# Tuning a minibinder against a bacterial HTH arsR-type domain-containing protein

Target sequence: MTVDSAQLAALGDTTRRRIFELIAERPRSVAEITRQVAVSQSAVSQHLKVLKSSRLVRAEPKGASNVYHIDPHGLGQMRAWLDRFWSKTLAAYKQAVETPPEERP

Starting binder, 64 residues: PSDEEREEERAILAAILVTLLGILYTTEELEEKLAILRRGRGSGDPILRAWERIIERVLERHRQ

Computed backbone of the complex, before any changes:
Amino acid sequence: MTVDSAQLAALGDTTRRRIFELIAERPRSVAEITRQVAVSQSAVSQHLKVLKSSRLVRAEPKGASNVYHIDPHGLGQMRAWLDRFWSKTLAAYKQAVETPPEERP
Amino acid sequence: PSDEEREEERAILAAILVTLLGILYTTEELEEKLAILRRGRGSGDPILRAWERIIERVLERHRQ
């Protein structure tokens, strides 16, 4: 399982990262997001389209509008990718530092 | 690529990672990773030092 380069690219835009962070705090409608950022609702909608197509967020229909949530599948893929990085890095460091300096008072 | 382009690419990637780590991991998990990275500073690996700085930025944001 690998992180799609499109998922990383989707977070390259500063405004789009802010929108993603807002949704990660709690689910939000387009109107709620628009009140928190310095771009138009049309621009917010375009950013959300990119985040959705990259599987970073998902839309839940609620009446005539959508509430956006973190996409658990996309988030899980990213967590797994980062966890694999840490597993390789930690294994290398644990071998190199198997006798930590702090063992001696 | 120019030095300025490389610096901008690294800054963008760092910002992405600050966002992702802040969402995906708890403060406790990040502190554990940071402690292990700091023990390995003697390696001199610049990529691992960049991870140290990124995690420090995330932890600073968590404390605010």

The site is mostly helical. The binder's helix 1 runs past target Leu8, Leu11, Phe20 and Glu21 toward Met78 and Arg79, while helices 2 and 3 cover target Phe85, Trp86, Leu90 and Tyr93. All structures and binding changes here are computational predictions, with no measurement to confirm them.

Each round alters the incumbent, the best design so far, and substitutions carry forward only when the variant replaces it. Residues belong to the binder unless marked as the target's.

## The aromatic patch and the face of helix 1

What does Glu29→Pro + Lys33→Leu + Trp51→His do in helices 2 and 3? Predicted binding is far weaker. No reliable complex emerges, whereas Glu29 previously paired with target Arg79, Lys33 met target Trp86, and Trp51 covered target Phe85 and Trp86. Proline may disturb helix 2, but no single substitution can be blamed.

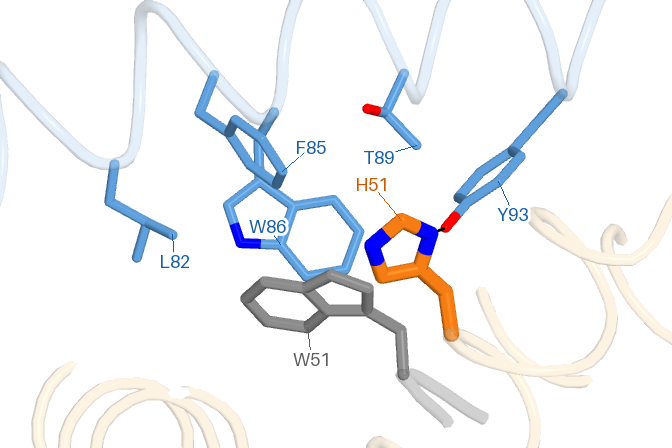
Trp51→His near target Phe85 and Trp86, with the old side chain gray, the new one orange and target residues blue. The close-ups each come from a single predicted structure, whose polar contacts are dashed; the text counts only contacts that most of the models share.

How does helix 1 take Ile12→Phe + Leu20→Phe? The variant ranks worse. Position 12 still meets target Gly12, and position 20 adds target Phe20 and Leu56 to Leu11 and Met78, but Ile23 loses target Glu21. The rings may shift the helix even as they add contacts.

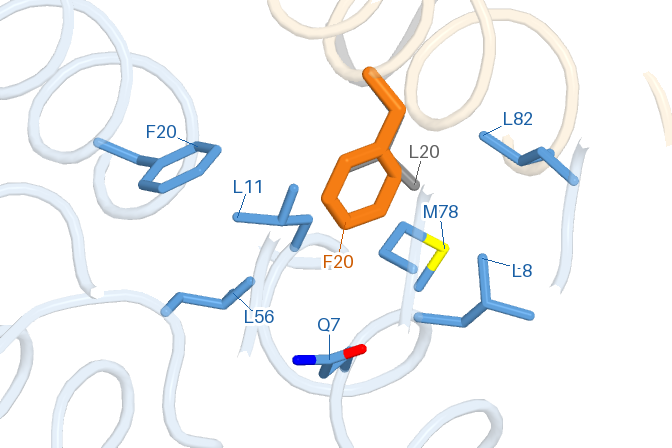
Leu20→Phe among target Leu11, Phe20, Leu56 and Met78.

Does Ile16→Leu, on the same face, matter? It is predicted to be neutral. Leucine keeps target Leu8 and Leu11 while releasing Gly12. Elsewhere, gains such as Leu17 against target Phe85 may offset Ile55 leaving target Trp86.

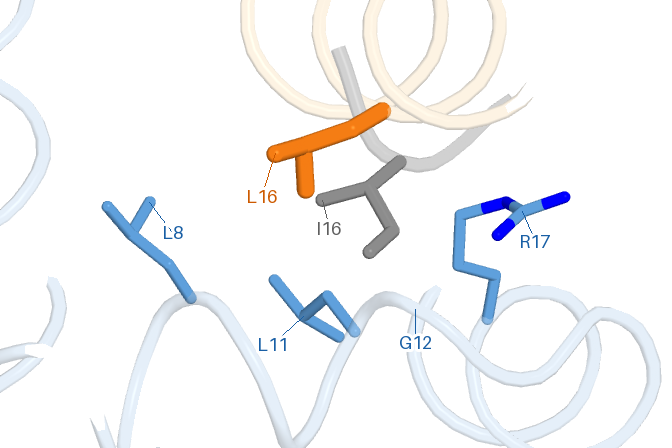
Ile16→Leu beside target Leu8, Leu11 and Gly12.

## Around target Glu21 and along helix 2

What follows from Arg61→Met in helix 3? Predicted affinity hardly moves. The salt bridge to target Glu21 disappears and methionine finds no lasting partner, while Thr19 gains target Arg17 and Phe20. The bridge appears dispensable.

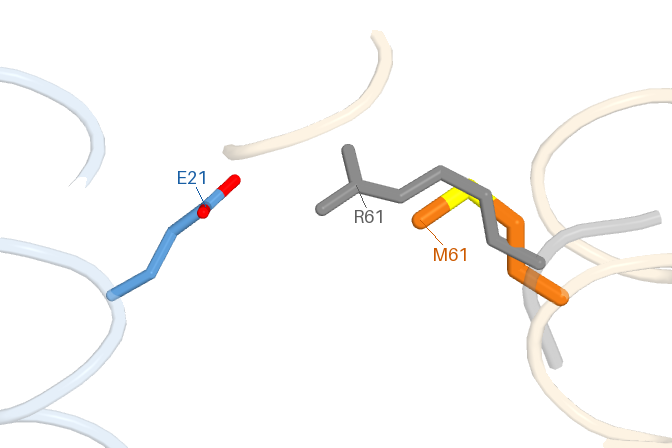
Arg61→Met with target Glu21.

How does helix 2 fare with Glu29→Trp + Lys33→Met + Arg39→Trp? The set is predicted to be tolerated, without gain. Position 29 trades its salt bridge with target Arg79 for contact with Trp86, position 33 moves from target Trp86 to Leu90, and Trp39 reaches target Tyr93 and Ala96. The new nonpolar contacts may merely repay the lost charge pair.

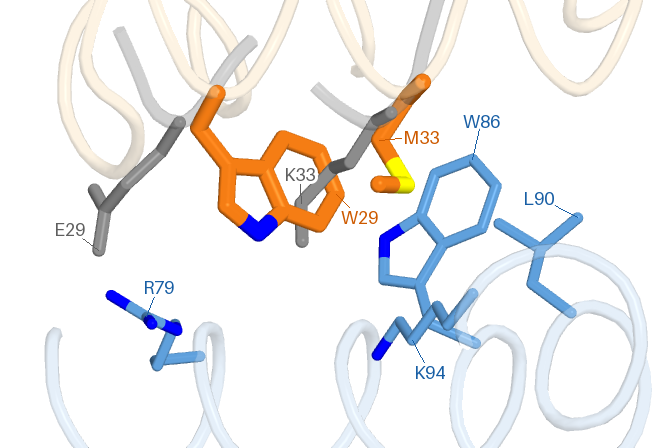
Glu29→Trp + Lys33→Met near target Arg79, Trp86 and Leu90.

What about Thr19→Tyr in helix 1? It is predicted to be severely damaging. Threonine hydrogen-bonds to target Glu21; tyrosine bonds to that residue's backbone and also touches target Leu11, Arg17 and Phe20. However, Ile23 loses target Glu21 and Ala24, suggesting that the ring props the helix away.

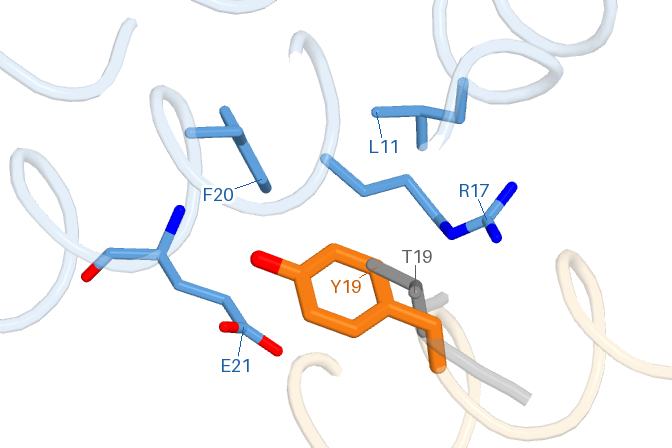
Thr19→Tyr among target Leu11, Arg17, Phe20 and Glu21.

Where does Glu9→Arg + Gly40→Ala, in helices 1 and 2, leave the design? It ranks better and becomes the incumbent. Position 9 has no steady partner either way, and Ala40 only grazes target Tyr93 and Val97. Nearby, Arg39 settles against target Val97 and Ser43 against target Tyr93. Alanine may steady helix 2 better than flexible glycine, though the substitutions' effects are not separated.

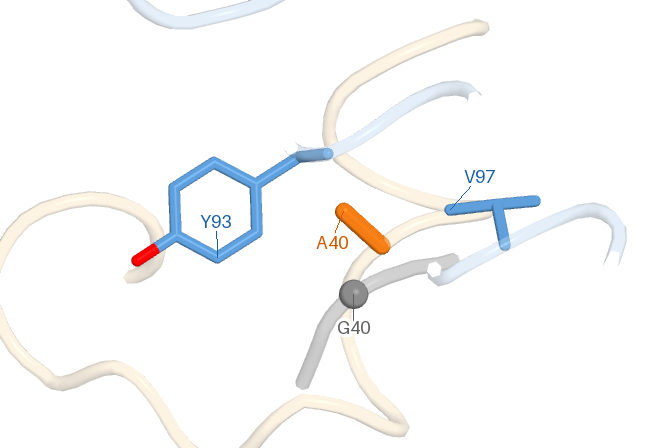
Gly40→Ala beside target Tyr93 and Val97.

## The nonpolar contacts and the loop after helix 1

What comes of Ile16→Thr + Ile36→Met? Predicted affinity is lower. Thr16 hydrogen-bonds to the backbone of target Leu11 but gives up target Leu8 and Gly12. Met36 exchanges target Lys94 for Trp86 and Tyr93, while the new Arg39 and Ser43 contacts vanish. Either reduced nonpolar coverage or a shifted helix 2 could be responsible.

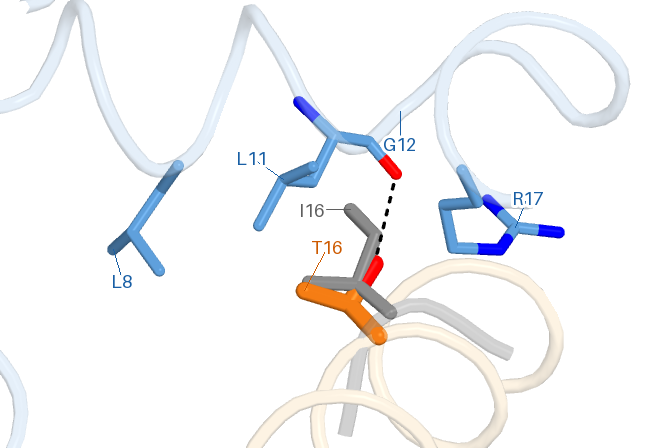
Ile16→Thr near target Leu8, Leu11 and Gly12.

How does Tyr25→Glu + Trp51→Leu, in the loop and helix 3, compare? It ranks about level, so the incumbent stays. Glu25 keeps target Leu82 and a hydrogen bond to Trp86 but drops target Arg79 and Asp83; Leu51 keeps only target Phe85. New contacts from Leu17 and Leu20 to target Trp81 may compensate.

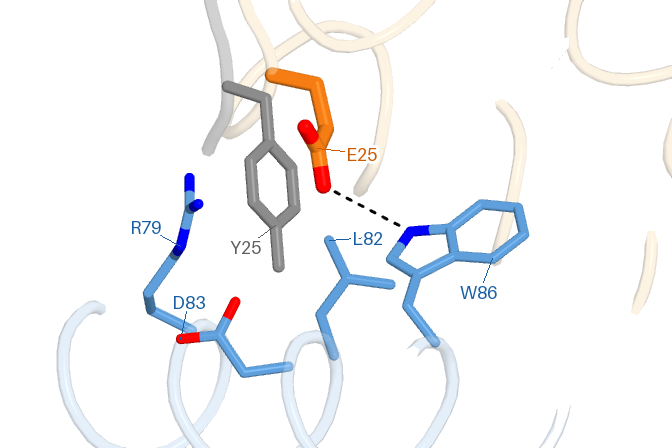
Tyr25→Glu with target Arg79, Leu82, Asp83 and Trp86.

What happens with Ile23→Val + Leu24→Lys + Leu37→Phe? The combination is predicted to be highly deleterious, leaving no dependable binding geometry. In the incumbent, Ile23 covers target Phe20, Glu21 and Ala24; Leu24 nestles among target Leu75, Met78 and Arg79; and Leu37 meets target Trp86 and Leu90. Burying lysine beside an arginine is a plausible but unproven cause.

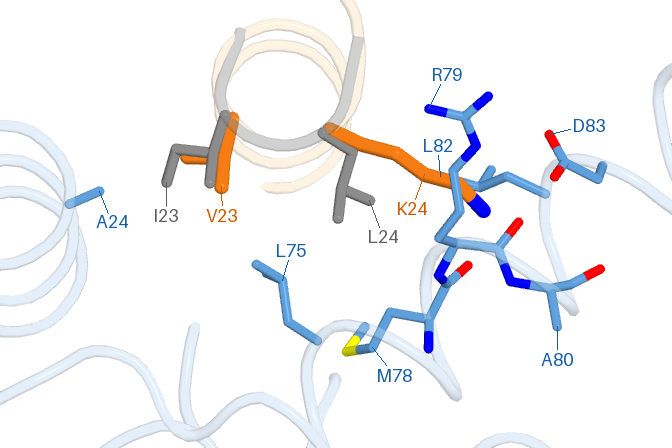
Ile23→Val + Leu24→Lys, superimposed on the earlier design's pose, near target Ala24, Leu75, Met78 and Arg79.

And Tyr25→Glu alone? Predicted binding is stronger, and the substitution carries forward. Tyrosine's hydrogen bonds to target Asp83 and Trp86 give way to a salt bridge with target Arg79, despite Asp83's like charge nearby. Leu13 also gains target Trp81 and Phe85, so the benefit may extend beyond the bridge. By comparison, Trp51→Leu seems to have cancelled this gain earlier.

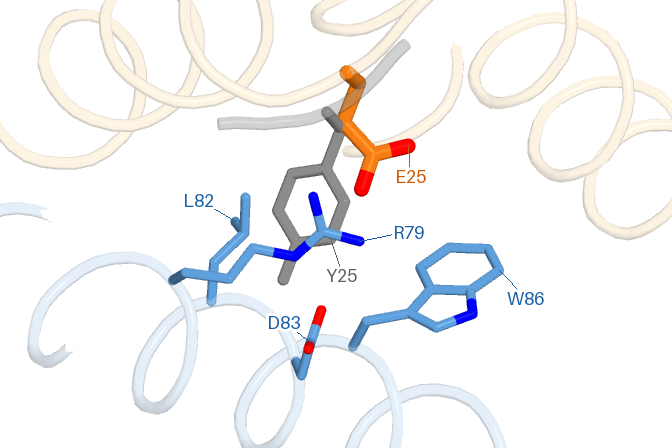
Tyr25→Glu beside target Arg79 and Asp83.

## Helix 1 and the helix 3 contact

What is the effect of Ile12→Glu? Predicted binding is essentially unchanged. Isoleucine only brushes target Gly12, and glutamate rests against it, suggesting a peripheral position that can accommodate charge.

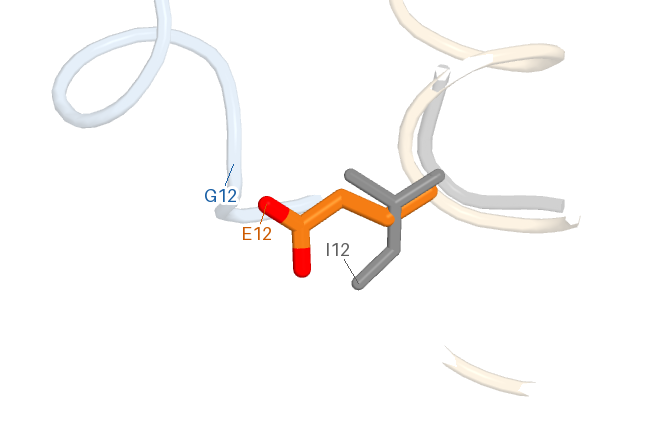
Ile12→Glu next to target Gly12.

How does Thr19→Tyr behave in this incumbent? Again it ranks far worse. Tyrosine touches target Arg17 and Glu21 without threonine's hydrogen bond, and Ile23 once more loses target Glu21. Both rounds point to limited room at position 19.

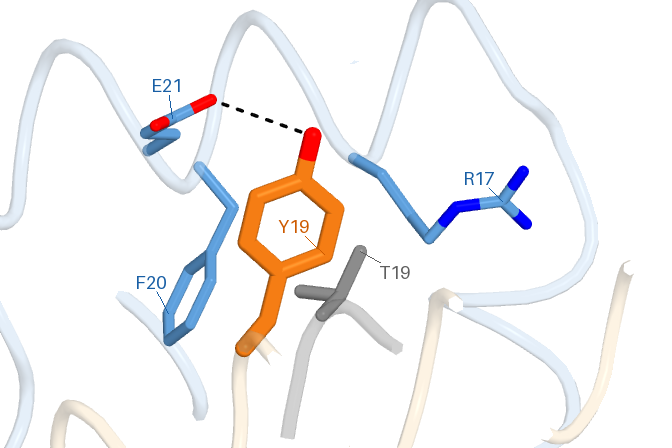
Thr19→Tyr with target Arg17, Phe20 and Glu21.

What does Trp51→Leu + Leu59→Phe do in helix 3? It lowers predicted affinity. Leu51 retains target Phe85 but loses Trp86 and the hydrogen bond to target Thr89, and Glu25's salt bridge also goes. Position 59 makes no steady target contact either way, although phenylalanine could affect the binder's own fold.

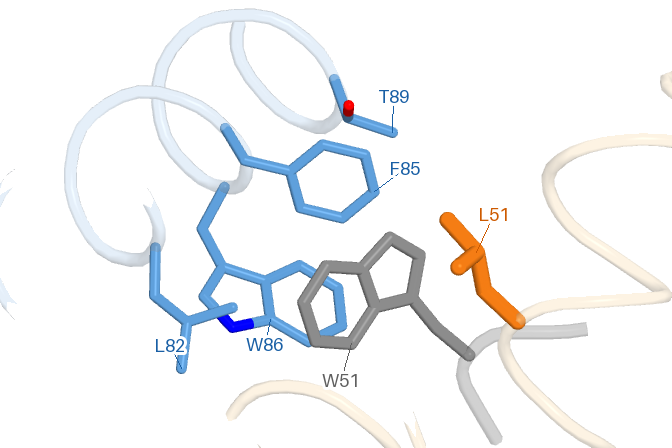
Trp51→Leu near target Phe85, Trp86 and Thr89.

What of Leu24→Pro at the end of helix 1? Predicted binding is much weaker, and the binder cannot be placed with confidence. Leucine had contacted target Leu75, Arg79 and Leu82, with a backbone hydrogen bond to Arg79. Proline probably both sacrifices that packing and distorts the helix.

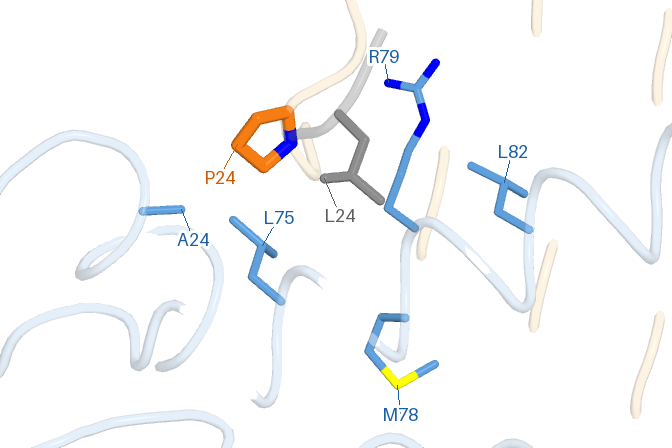
Leu24→Pro, overlaid on the earlier design's pose, near target Leu75, Arg79 and Leu82.

How does Val18→Glu + Leu21→Ser + Trp51→Leu fare? It is predicted to be advantageous, and all three enter the incumbent. Position 18 remains without a steady partner, Ser21 only skims target Leu82 where leucine had packed, and Leu51 now reaches both target Phe85 and Trp86. Leu20 and Glu25 gain target Leu82, and Leu24 regains target Met78. Glu25 loses both its salt bridge and its closeness to target Asp83. The smaller serine may let its neighbors settle closer, but credit belongs to the set.

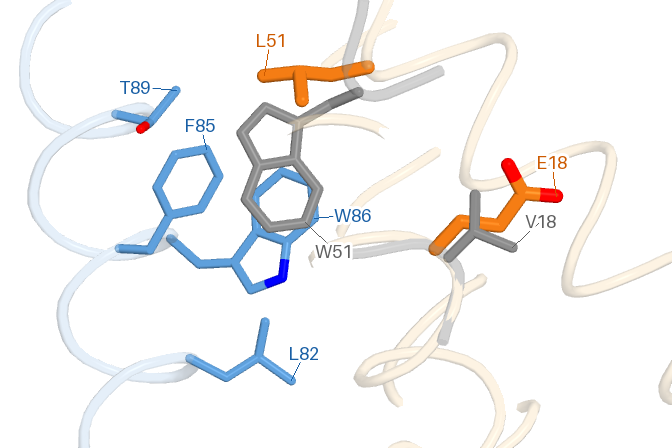
Val18→Glu + Trp51→Leu, with target Leu82, Phe85, Trp86 and Thr89.

## The surface around target Met78

What does Leu20→Trp bring? Predicted affinity is far lower. Tryptophan keeps target Met78 and Trp81 and swaps target Leu82 for Leu11. That modest exchange does not explain so large a drop, though crowding would fit the earlier round with phenylalanine here.

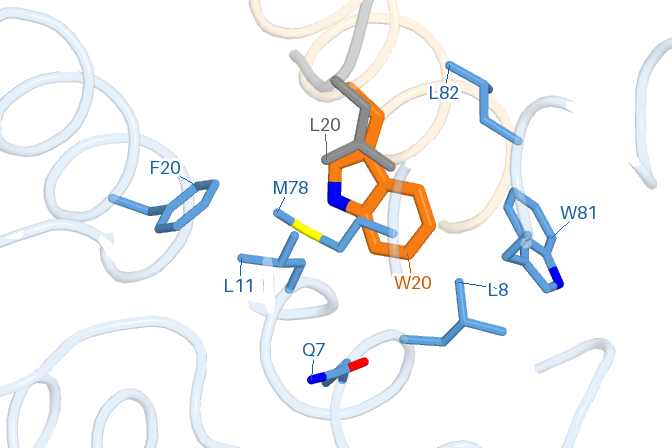
Leu20→Trp among target Leu11, Met78, Trp81 and Leu82.

And Leu20→Met + Leu24→Lys + Glu25→Asp? The variant ranks far worse and yields no trustworthy complex. It replaces both leucines lying against target Met78 and Leu82 and shortens the side chain that hydrogen-bonds to target Trp86. Lys24 is again a suspect, though never tested alone.

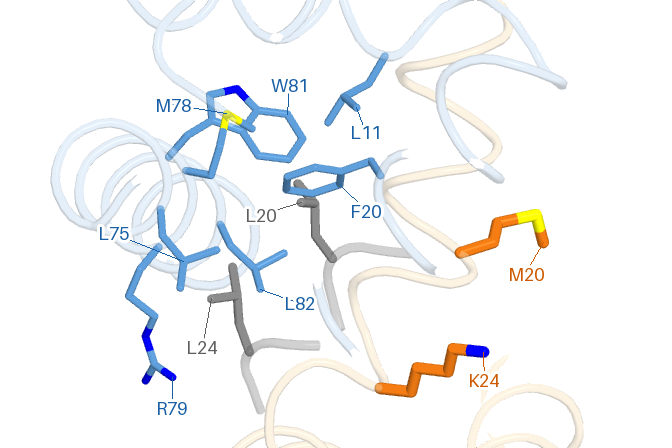
Leu20→Met + Leu24→Lys, placed on the earlier design's pose, near target Leu75, Met78, Arg79 and Leu82.

## The whole interface

The best design carries Glu9→Arg + Val18→Glu + Leu21→Ser + Tyr25→Glu + Gly40→Ala + Trp51→Leu. It ranks far better than the start, with a confidently predicted interface.

Its sequence: PSDEEREERRAILAAILETLSGILETTEELEEKLAILRRARGSGDPILRALERIIERVLERHRQ

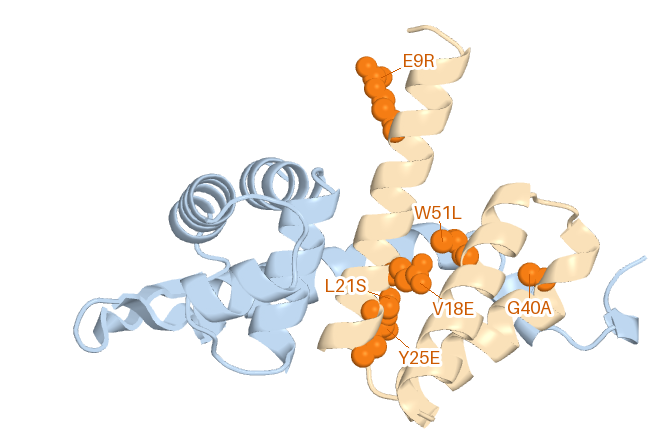
The final complex, with the target pale blue, the binder pale orange and side chains that differ from the start as orange spheres.

The predictions favor a helix 1 face of medium-sized aliphatic side chains: isoleucine or leucine at 16 against target Leu8 and Leu11, Leu20 and Leu24 around target Met78 and Leu82, and Ile23 against target Phe20 and Ala24. Among them, compact Thr19 supplies a hydrogen bond to target Glu21.

In the loop they favor glutamate over tyrosine at 25, the only gain traced to one substitution. Ile36, Leu37, Ala40 and Leu48 provide nonpolar cover around target Leu90, Tyr93 and Val97. Position 51 suits a hydrophobic side chain against target Phe85 and Trp86, with leucine's value depending on the accompanying substitutions, while positions 12 and 61 allow some latitude.

The predictions argue against bulky rings at 19 and 20 and proline at 24. Less certainly, because each came with other changes, they also disfavor lysine at 24, threonine at 16 and proline at 29.